Substitutions in a minibinder against a Lactiplantibacillus peptidase C39-like protein

The target was a peptidase C39-like domain-containing protein from Lactiplantibacillus, possibly one domain of it. Its binding site consisted almost entirely of loops, which presented aromatic and aliphatic side chains among polar groups and exposed backbone.

Target sequence: MIRMSRWWWRILVGGLLVSGVVYPAQAAVTTYPITGIQVVQPRVYQTNSQNGVGYHLTVVRHQRAQLRVNLHLKYHQHTQWTRTEQADIYRNGHYQRFYYVHNGRQQSGWIAANQLKPASTASVQLRVPLIDQLPELPTGCEMTATTMMLQYAGVNINKEQFASHVPRSSNPNTGFVGDPASAYGIGLYIYPQGLLPTIRHYLPSAVDLSGVGLQRLKAQLAKRHPVVAWVQGLDGFASHTVTLTGYTTATIRYNNPWRGQSGQMDNQAFETMWQLNGRRALSY

The 85-residue binder met this site mainly through its second and third helices.

Starting binder sequence: SKERERLLRLLEERKREMERLFEEKRKELERKGDEEGLKRLDFLEKAMYYAFDALKKMIEEGHLKEAEEIIRMVTMDIKRLLRQI

A model of the two together, with the target as the first chain:
């Protein structure tokens, strides 16, 4: 290996060198066009490449970047990476998406997005405001659960204000059937389709998740978005609505607007109760 | 429509079933001298009639799939609340 430097150092411009001091030609530093550098919502990724690399990135001039290898992904096959930035870097004839990631152990770098895959987060707990539907909304579990989600998202609204904006209807898919403030607290409802127009006034990205699987709801929680879910049998109610706030591998955690209590149940218990109420859910 | 008429008959049958359950509970509470229970029963009975009126309106306006589901859920809740009295 040491012998290699002697004979290839004899590369010359314009002549033959014999026994003189030969300074190696320094390779020009390669730079790449870079665009679209932006801070993004943190997300957790896992390595999806056996031999890929990550880079220290230096932005130089005129939207160009130098890349220096600083990570070898073969040593990071089980590493959890938090992505906080993204950019597009022109290499090999096309722009390629890169993520800036860190692992919380003082290692960080830019890794091509196709060398990463979203991580399954083993547990999540969101600090969702806990709101009691009583005394003002004796039949307003849907409104109160939705208000907890809205407040977590940064909307300045209370449960009564939110309820006042929701239309009334004889069809739970278009509005609230009955009166959520009624002292006669039996079994009148609104479903995700009836709530979504009002929610979208505050959160345009609000989405109906009815009929999806439990893992899709857990994926929302992993994005740090609470989920409003309809269940049967919780506290004996034929229909009740809660705000999902977190999970483990085996459980779902929730805020219960009935008396303002937090709770937890097994995945199977939740799936059973959720199925019995039509797998109704929404998020944003 | 035939389905609307079927659901109106179902609703009336459930209403009369609930009325019988309320009368049975009332007699039980009267025998026990449970005055707080009787007040709770009167409140629940008003809630039952409100719910059945809302369901009737839902059927008359043609929301038949929703009404059929909600008839089931409301009768479940009424029976649960009666057991708690």
């Amino acid at each position: 290996m040491i012998r290699m430097s002697r004979w290839w150092w004899r590369i010359l411009v314009g002549g033959l060198l014999v026994s003189g001091v030969v300074y190696p030609a320094q390779a020009a530093v390669t730079t790449y066009p870079i665009t679209g550098i932006q801070v993004v919502q943190p997300r957790v990724y896992q390595t999806n490449s056996q031999n890929g690399v990550g880079y220290h990135l230096t932005v130089v001039r005129h939207q160009r970047a130098q890349l220096r290898v600083n990570l070898h992904l073969k040593y990071h096959q089980h590493t959890q990476w938090t992505r906080t930035e993204q950019a597009d870097i022109y290499r090999n004839g096309h722009y390629q998406r890169f993520y800036y990631v860190h692992n919380g152990r003082q290692q960080s770098g830019w890794i091509a997005a196709n060398q990463l895959k979203p991580a399954s987060t083993a547990s999540v707990q969101l600090r969702v405001p806990l709101i009691d539907q009583l005394p003002e909304l004796p039949t307003g579990c849907e409104m109160t659960a939705t208000t907890m989600m809205l407040q977590y998202a940064g909307v300045n609204i209370n449960k009564e204000q939110f309820a006042s904006h929701v239309p009334r209807s004889s069809n739970p898919n278009t509005g609230f059937v009955g009166d959520p403030a009624s002292a006669y607290g039996i079994g009148l409802y609104i479903y995700p389709q009836g709530l979504l127009p009002t929610i979208r006034h505050y959160l345009p990205s609000a989405v109906d998740l009815s009929g999806v699987g439990l893992q899709r709801l857990k994926a929302q929680l992993a994005k740090r978005h609470p989920v409003v879910a309809w269940v049967q049998g919780l506290d004996g109610f034929a229909s009740h609505t809660v705000t999902l706030t977190g999970y483990t591998t085996a459980t779902i955690r929730y805020n219960n607007p009935w008396r303002g209590q937090s709770g937890q149940m097994d995945n199977q218990a939740f799936e059973t109760m959720w199925q019995l109420n039509g797998r109704r859910a929404l998020s944003y | 429509s035939k389905e609307r008429e079927r659901l109106l008959r179902l609703l009336e049958e459930r209403k009369r079933e609930m009325e019988r359950l309320f009368e049975e509970k009332r007699k039980e509470l009267e025998r026990k001298g449970d005055e707080e229970g009787l007040k709770r029963l009167d409140f629940l009975e008003k809630a039952m009639y409100y719910a059945f009126d809302a369901l009737k309106k839902m059927i008359e306006e043609g929301h038949l799939k929703e009404a059929e589901e909600i008839i089931r859920m409301v009768t479940m809740d009424i029976k649960r609340l009666l057991r708690q009295i």

All structures and binding effects described here were computed rather than measured, so however reasonable they look, they remain predictions.

Mutant 1. Binder Ile70 to Phe and Leu81 to Met changed two residues of helix 3. Ile70 had rested against target Pro172 and Tyr189, and Leu81 against target Ile186. The modelled interface improved, and both substitutions were carried forward. Phe70 kept the old partners and added target Val177, Leu188 and Tyr191, while Met81 added target Gly185. The ring probably filled a hydrophobic patch more completely, though neither substitution was tested alone.

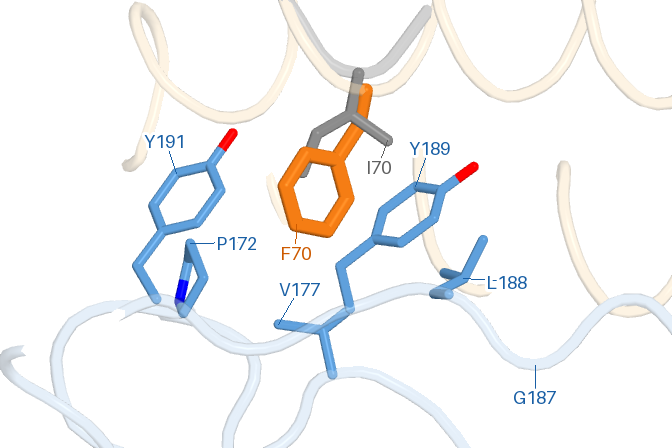
Ile70 to Phe near target Pro172, Val177, Leu188, Tyr189 and Tyr191, with the old side chain gray, the new one orange and target residues blue. Dashes in these pictures mark polar contacts in a single prediction; the text goes by what most predictions agree on, which may be fewer bonds.

Mutant 2. Binder Glu66 to Gln altered a helix 3 residue that lay against target Pro172 and hydrogen-bonded to target Asn173. This was predicted to be deleterious and was dropped. Gln66 kept the proline contact but lost the hydrogen bond, suggesting that a carboxylate was a better acceptor here than a similarly sized amide.

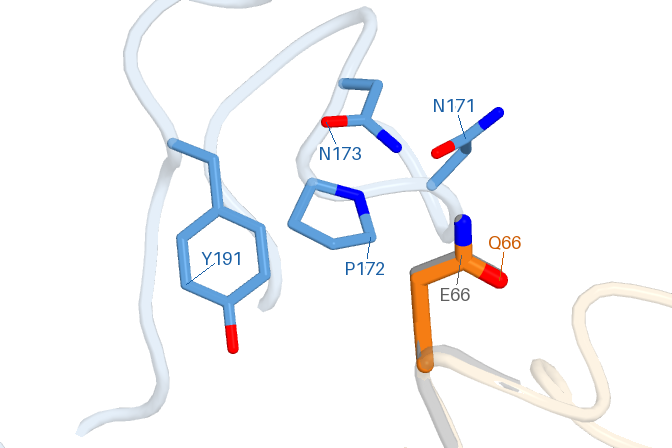
Glu66 to Gln beside target Pro172 and Asn173.

Mutant 3. Binder Asp77 to Met replaced a helix 3 residue hydrogen-bonded to target Tyr189 and the backbone of target Ala238. The modelled interface deteriorated sharply, so Asp77 stayed. The mutant could not be placed confidently on the target. A longer, nonpolar side chain presumably could not replace those bonds.

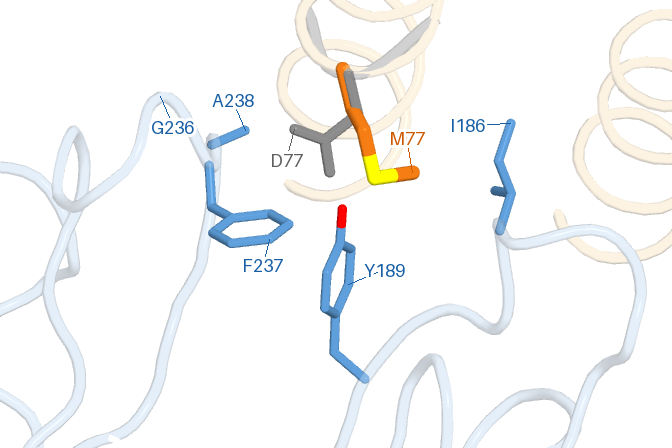
Asp77 to Met, overlaid on the earlier design's pose, near target Tyr189 and Ala238.

Mutant 4. Binder Phe70 to Val and Met73 to Phe shifted an aromatic ring along helix 3. Phe70 had occupied the hydrophobic patch, and Met73 had touched target Tyr189 and Ala238. Predicted to be deleterious, the pair was discarded. Phe73 added target Ser239 and Asn277, but Val70 reached only Tyr189. The new contacts apparently did not compensate for the emptier patch.

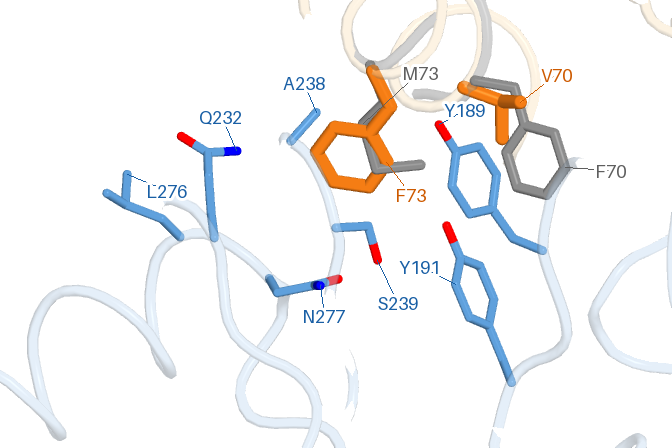
Met73 to Phe and Phe70 to Val near target Tyr189, Ala238, Ser239 and Asn277.

Mutant 5. Binder Glu66 to Asp and Arg72 to Lys preserved both charges on helix 3. Glu66 had engaged target Pro172 and Asn173, whereas Arg72 had only grazed target Gln232 and Leu276. The prediction was strongly deleterious, and neither was kept. Asp66 still bonded to Asn173 but left Pro172, and Lys72 made no stable contact. Binder Lys46 and Ala47 also lost target Tyr184, and binder Glu69 lost its bond to target Tyr191. The shorter acid may have held Asn173 only by shifting the binder.

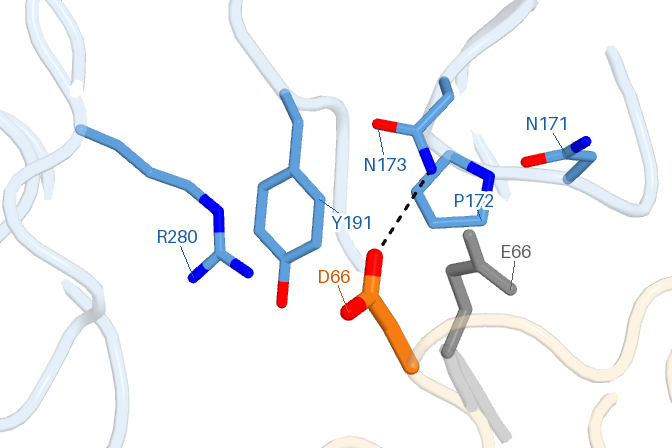
Glu66 to Asp near target Pro172, Asn173 and Tyr191.

Mutant 6. Binder Met48 to Trp and Ala51 to Tyr enlarged two residues of helix 2. Met48 had lacked a consistent target partner, and Ala51 had brushed target Ile186 and Leu188. The modelled interface deteriorated greatly, and both were dropped. No reliable pose emerged to show why, although tyrosine may have been too bulky where alanine already reached the target.

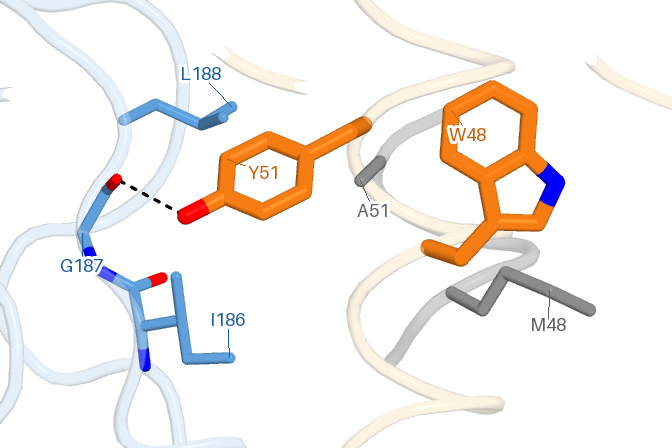
Ala51 to Tyr and Met48 to Trp with target Ile186, Gly187 and Leu188.

Mutant 7. Binder Tyr50 to Phe, on helix 2, accompanied Phe70 to Ile. Tyr50 had lightly touched target Gly178, Asp179 and Ile186, while Phe70 had spanned the hydrophobic patch. The combination was predicted to be deleterious and went no further. Phe50 settled against Gly178, but Ile70 retained only target Tyr189, and binder Met58 lost target Ser170. Reduced packing at position 70 was again a likely cause.

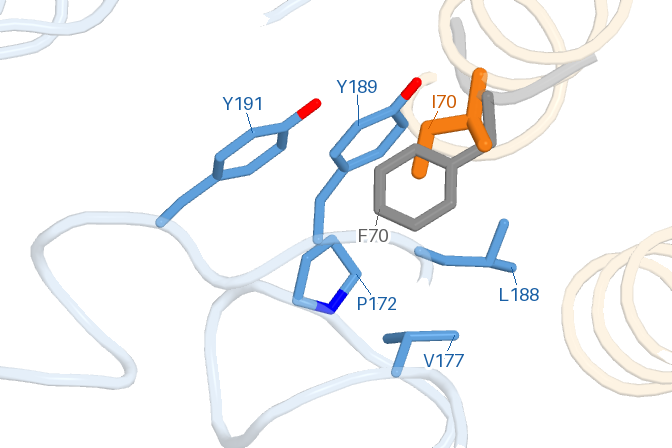
Phe70 to Ile among target Pro172, Val177, Leu188, Tyr189 and Tyr191.

Mutant 8. Binder Lys46 to Trp, on helix 2, was paired with Glu66 to Phe. Lys46 had leaned on target Tyr184, and Glu66 had engaged target Pro172 and Asn173. A large deterioration of the modelled interface ruled the pair out. Trp46 still met Tyr184, and Phe66 touched target Pro172, Asn173 and Tyr191 without a hydrogen bond. Binder Ile78 lost target Ile186. Extra packing seemed a poor exchange for the bond, though the tryptophan may also have contributed.

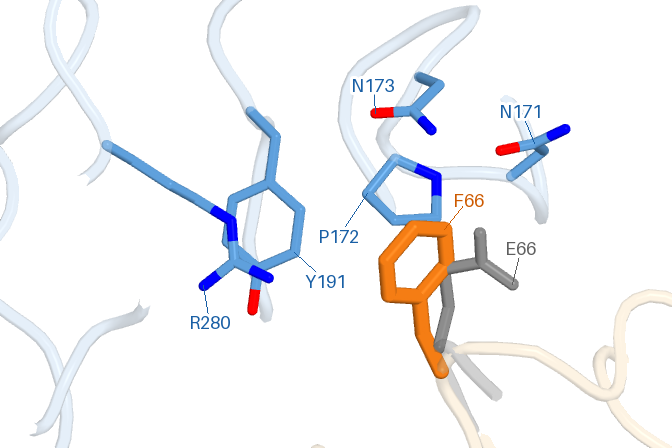
Glu66 to Phe beside target Pro172, Asn173 and Tyr191.

Mutant 9. Binder Phe70 to Tyr added a hydroxyl to the ring lying among target Pro172, Val177, Leu188, Tyr189 and Tyr191. It was predicted to be highly deleterious, so Phe70 remained. The binder's placement became uncertain. The patch plausibly offered the hydroxyl neither room nor a hydrogen-bond partner.

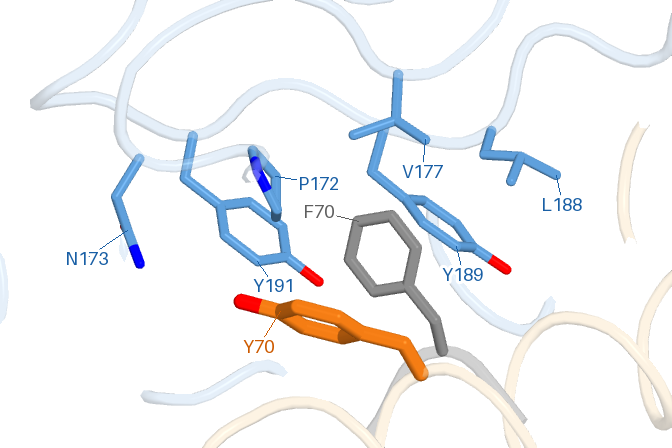
Phe70 to Tyr near target Pro172, Asn173, Val177, Leu188, Tyr189 and Tyr191.

Mutant 10. Binder Phe70 to Leu and Arg72 to Tyr replaced the ring in that patch and a residue that had skimmed target Gln232 and Leu276. The modelled interface deteriorated severely, and neither was retained. Leu70 contacted only target Tyr189, and Tyr72 scarcely reached Gln232. Like valine and isoleucine, leucine appeared unable to span the patch, but the contacts did not explain the larger penalty.

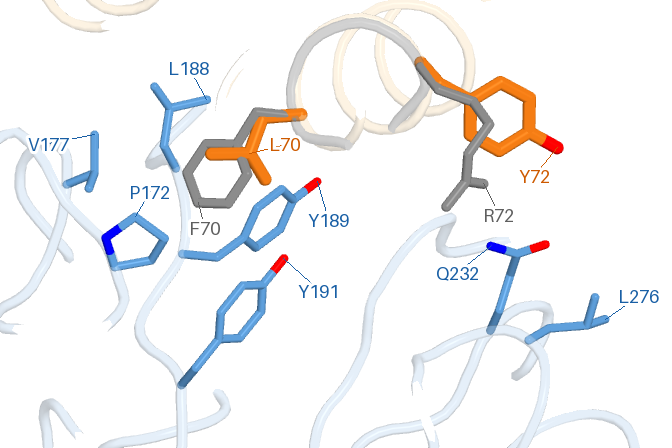
Phe70 to Leu and Arg72 to Tyr near target Tyr189, Gln232 and Leu276.

Mutant 11. Binder Ala54 to Gln lengthened a helix 2 residue that had only just reached target Leu188. The substitution was predicted to be beneficial and joined Phe70 and Met81 in the best design so far. Gln54 packed against Leu188, probably because its methylene groups bridged a gap that alanine had left open.

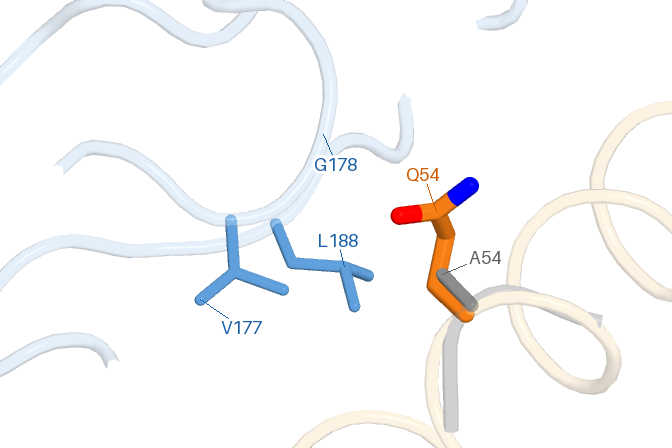
Ala54 to Gln beside target Val177, Gly178 and Leu188.

Mutant 12. Binder Phe70 to Tyr was combined with Arg80 to Glu on helix 3. Phe70 had filled the hydrophobic patch, while Arg80 had lain along target Gly236 and Phe237 and bonded to the Gly236 backbone. The predicted effect was strongly deleterious, and both were discarded. No dependable pose was obtained. Tyr70 alone had done the same, so the cost of Glu80 was unclear, although glutamate lacks arginine's hydrogen-bond donors.

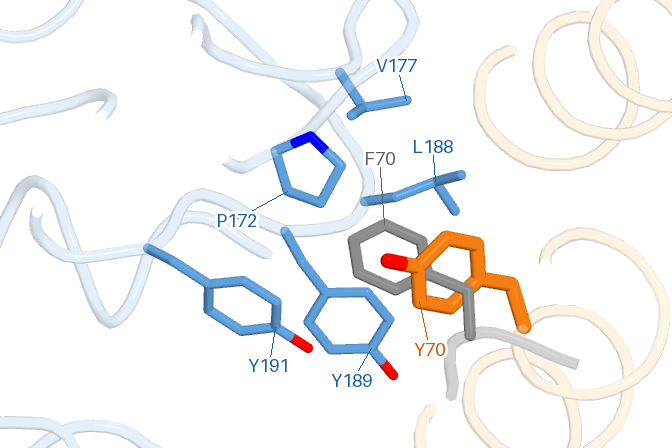
Phe70 to Tyr among target Pro172, Val177, Leu188, Tyr189 and Tyr191.

Mutant 13. Binder Phe43 to Val shrank a helix 2 residue that had contacted target Ala183 and Tyr184. This was predicted to be roughly neutral, leaving the best design so far unchanged. Val43 kept only Tyr184, while binder Tyr50 gained packing against target Gly178, and binder Met58 against target Pro172. Either the ring mattered little or those gains offset its loss.

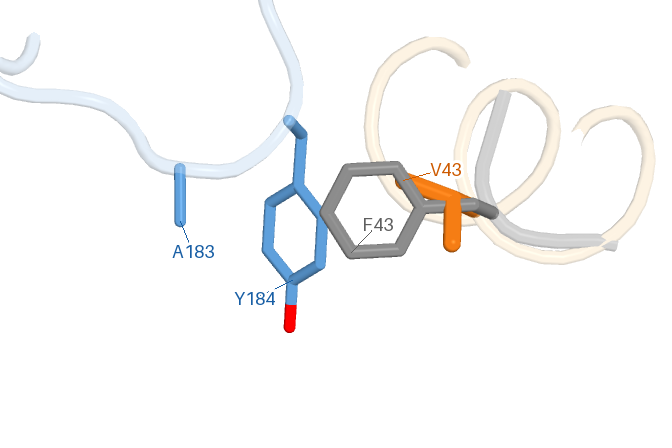
Phe43 to Val beside target Ala183 and Tyr184.

Mutant 14. Binder Phe43 to Lys and Ala47 to Gly changed adjacent turns of helix 2. Phe43 had touched target Ala183 and Tyr184, and Ala47 had touched target Tyr184 and Ile186. The modelled interface improved, and both were kept. Lys43 hydrogen-bonded to the Ala183 backbone while still lying against Tyr184, and Gly47 made only faint contact. Binder Leu44 gained packing against target Ile186, and binder Tyr50 against target Gly178. The new bond, a closer approach allowed by glycine, or both could account for the gain.

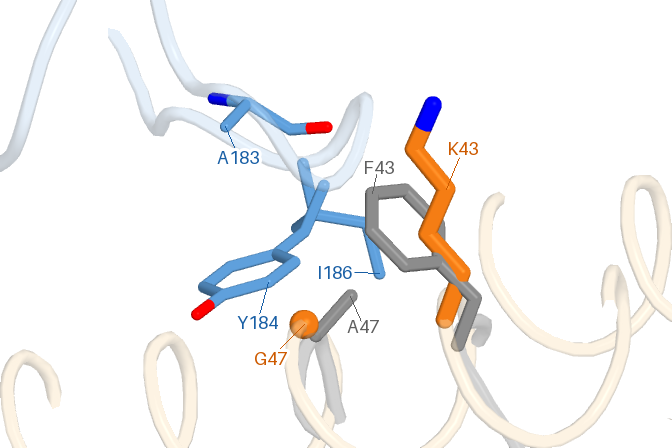
Phe43 to Lys and Ala47 to Gly near target Ala183, Tyr184 and Ile186.

Mutant 15. Binder Gln54 to Trp came with Met76 to His on helix 3. Gln54 by then rested on target Gly178 and Leu188, and Met76 on target Ala238. The pair was predicted to be highly deleterious and was dropped. The complex could not be modelled with confidence. Tryptophan may have overfilled the gap, or histidine may have suited a nonpolar contact poorly.

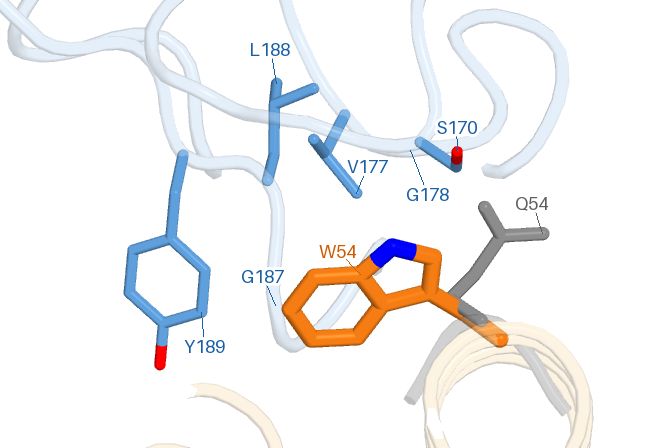
Gln54 to Trp near target Val177, Gly178 and Leu188.

Mutant 14 was the best design overall, predicted to be far better than the start, with a confidently modelled interface. It carried Phe43 to Lys, Ala47 to Gly, Ala54 to Gln, Ile70 to Phe and Leu81 to Met.

Final binder sequence: SKERERLLRLLEERKREMERLFEEKRKELERKGDEEGLKRLDKLEKGMYYAFDQLKKMIEEGHLKEAEEFIRMVTMDIKRMLRQI

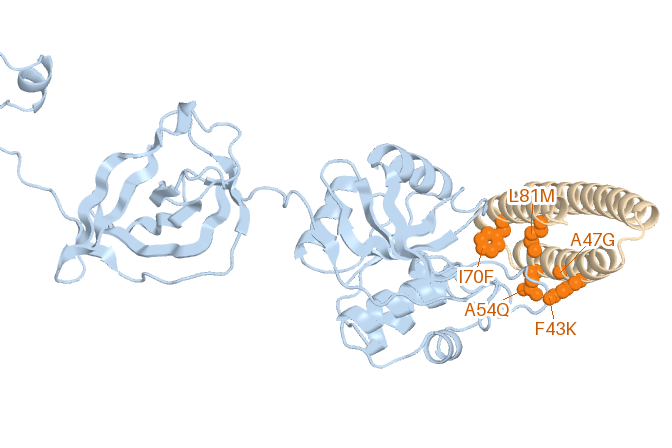
The final complex, with the target pale blue, the binder pale orange and side chains that differ from the start as orange spheres.

On binder helix 3, the predictions favored a hydrophobic ring flanked by two acids. Phe70 covered target Pro172, Val177, Leu188, Tyr189 and Tyr191, Glu66 reached target Pro172 and Asn173, and Asp77 bonded to target Tyr189 and the Ala238 backbone. Binder Glu69, salt-bridged to target Arg280, and binder Arg80, bonded to target Gly236, added polar contacts whose individual worth was untested. On helix 2, the predictions favored a medium-length side chain, Gln54, against target Leu188, and a long hydrogen-bond donor, Lys43, together with Gly47 near target Ala183 and Tyr184. They disfavored tyrosine or aliphatic residues at binder position 70, every tested replacement of Glu66 or Asp77, and the paired substitutions that put bulky aromatics at positions 46, 48, 51 or 54.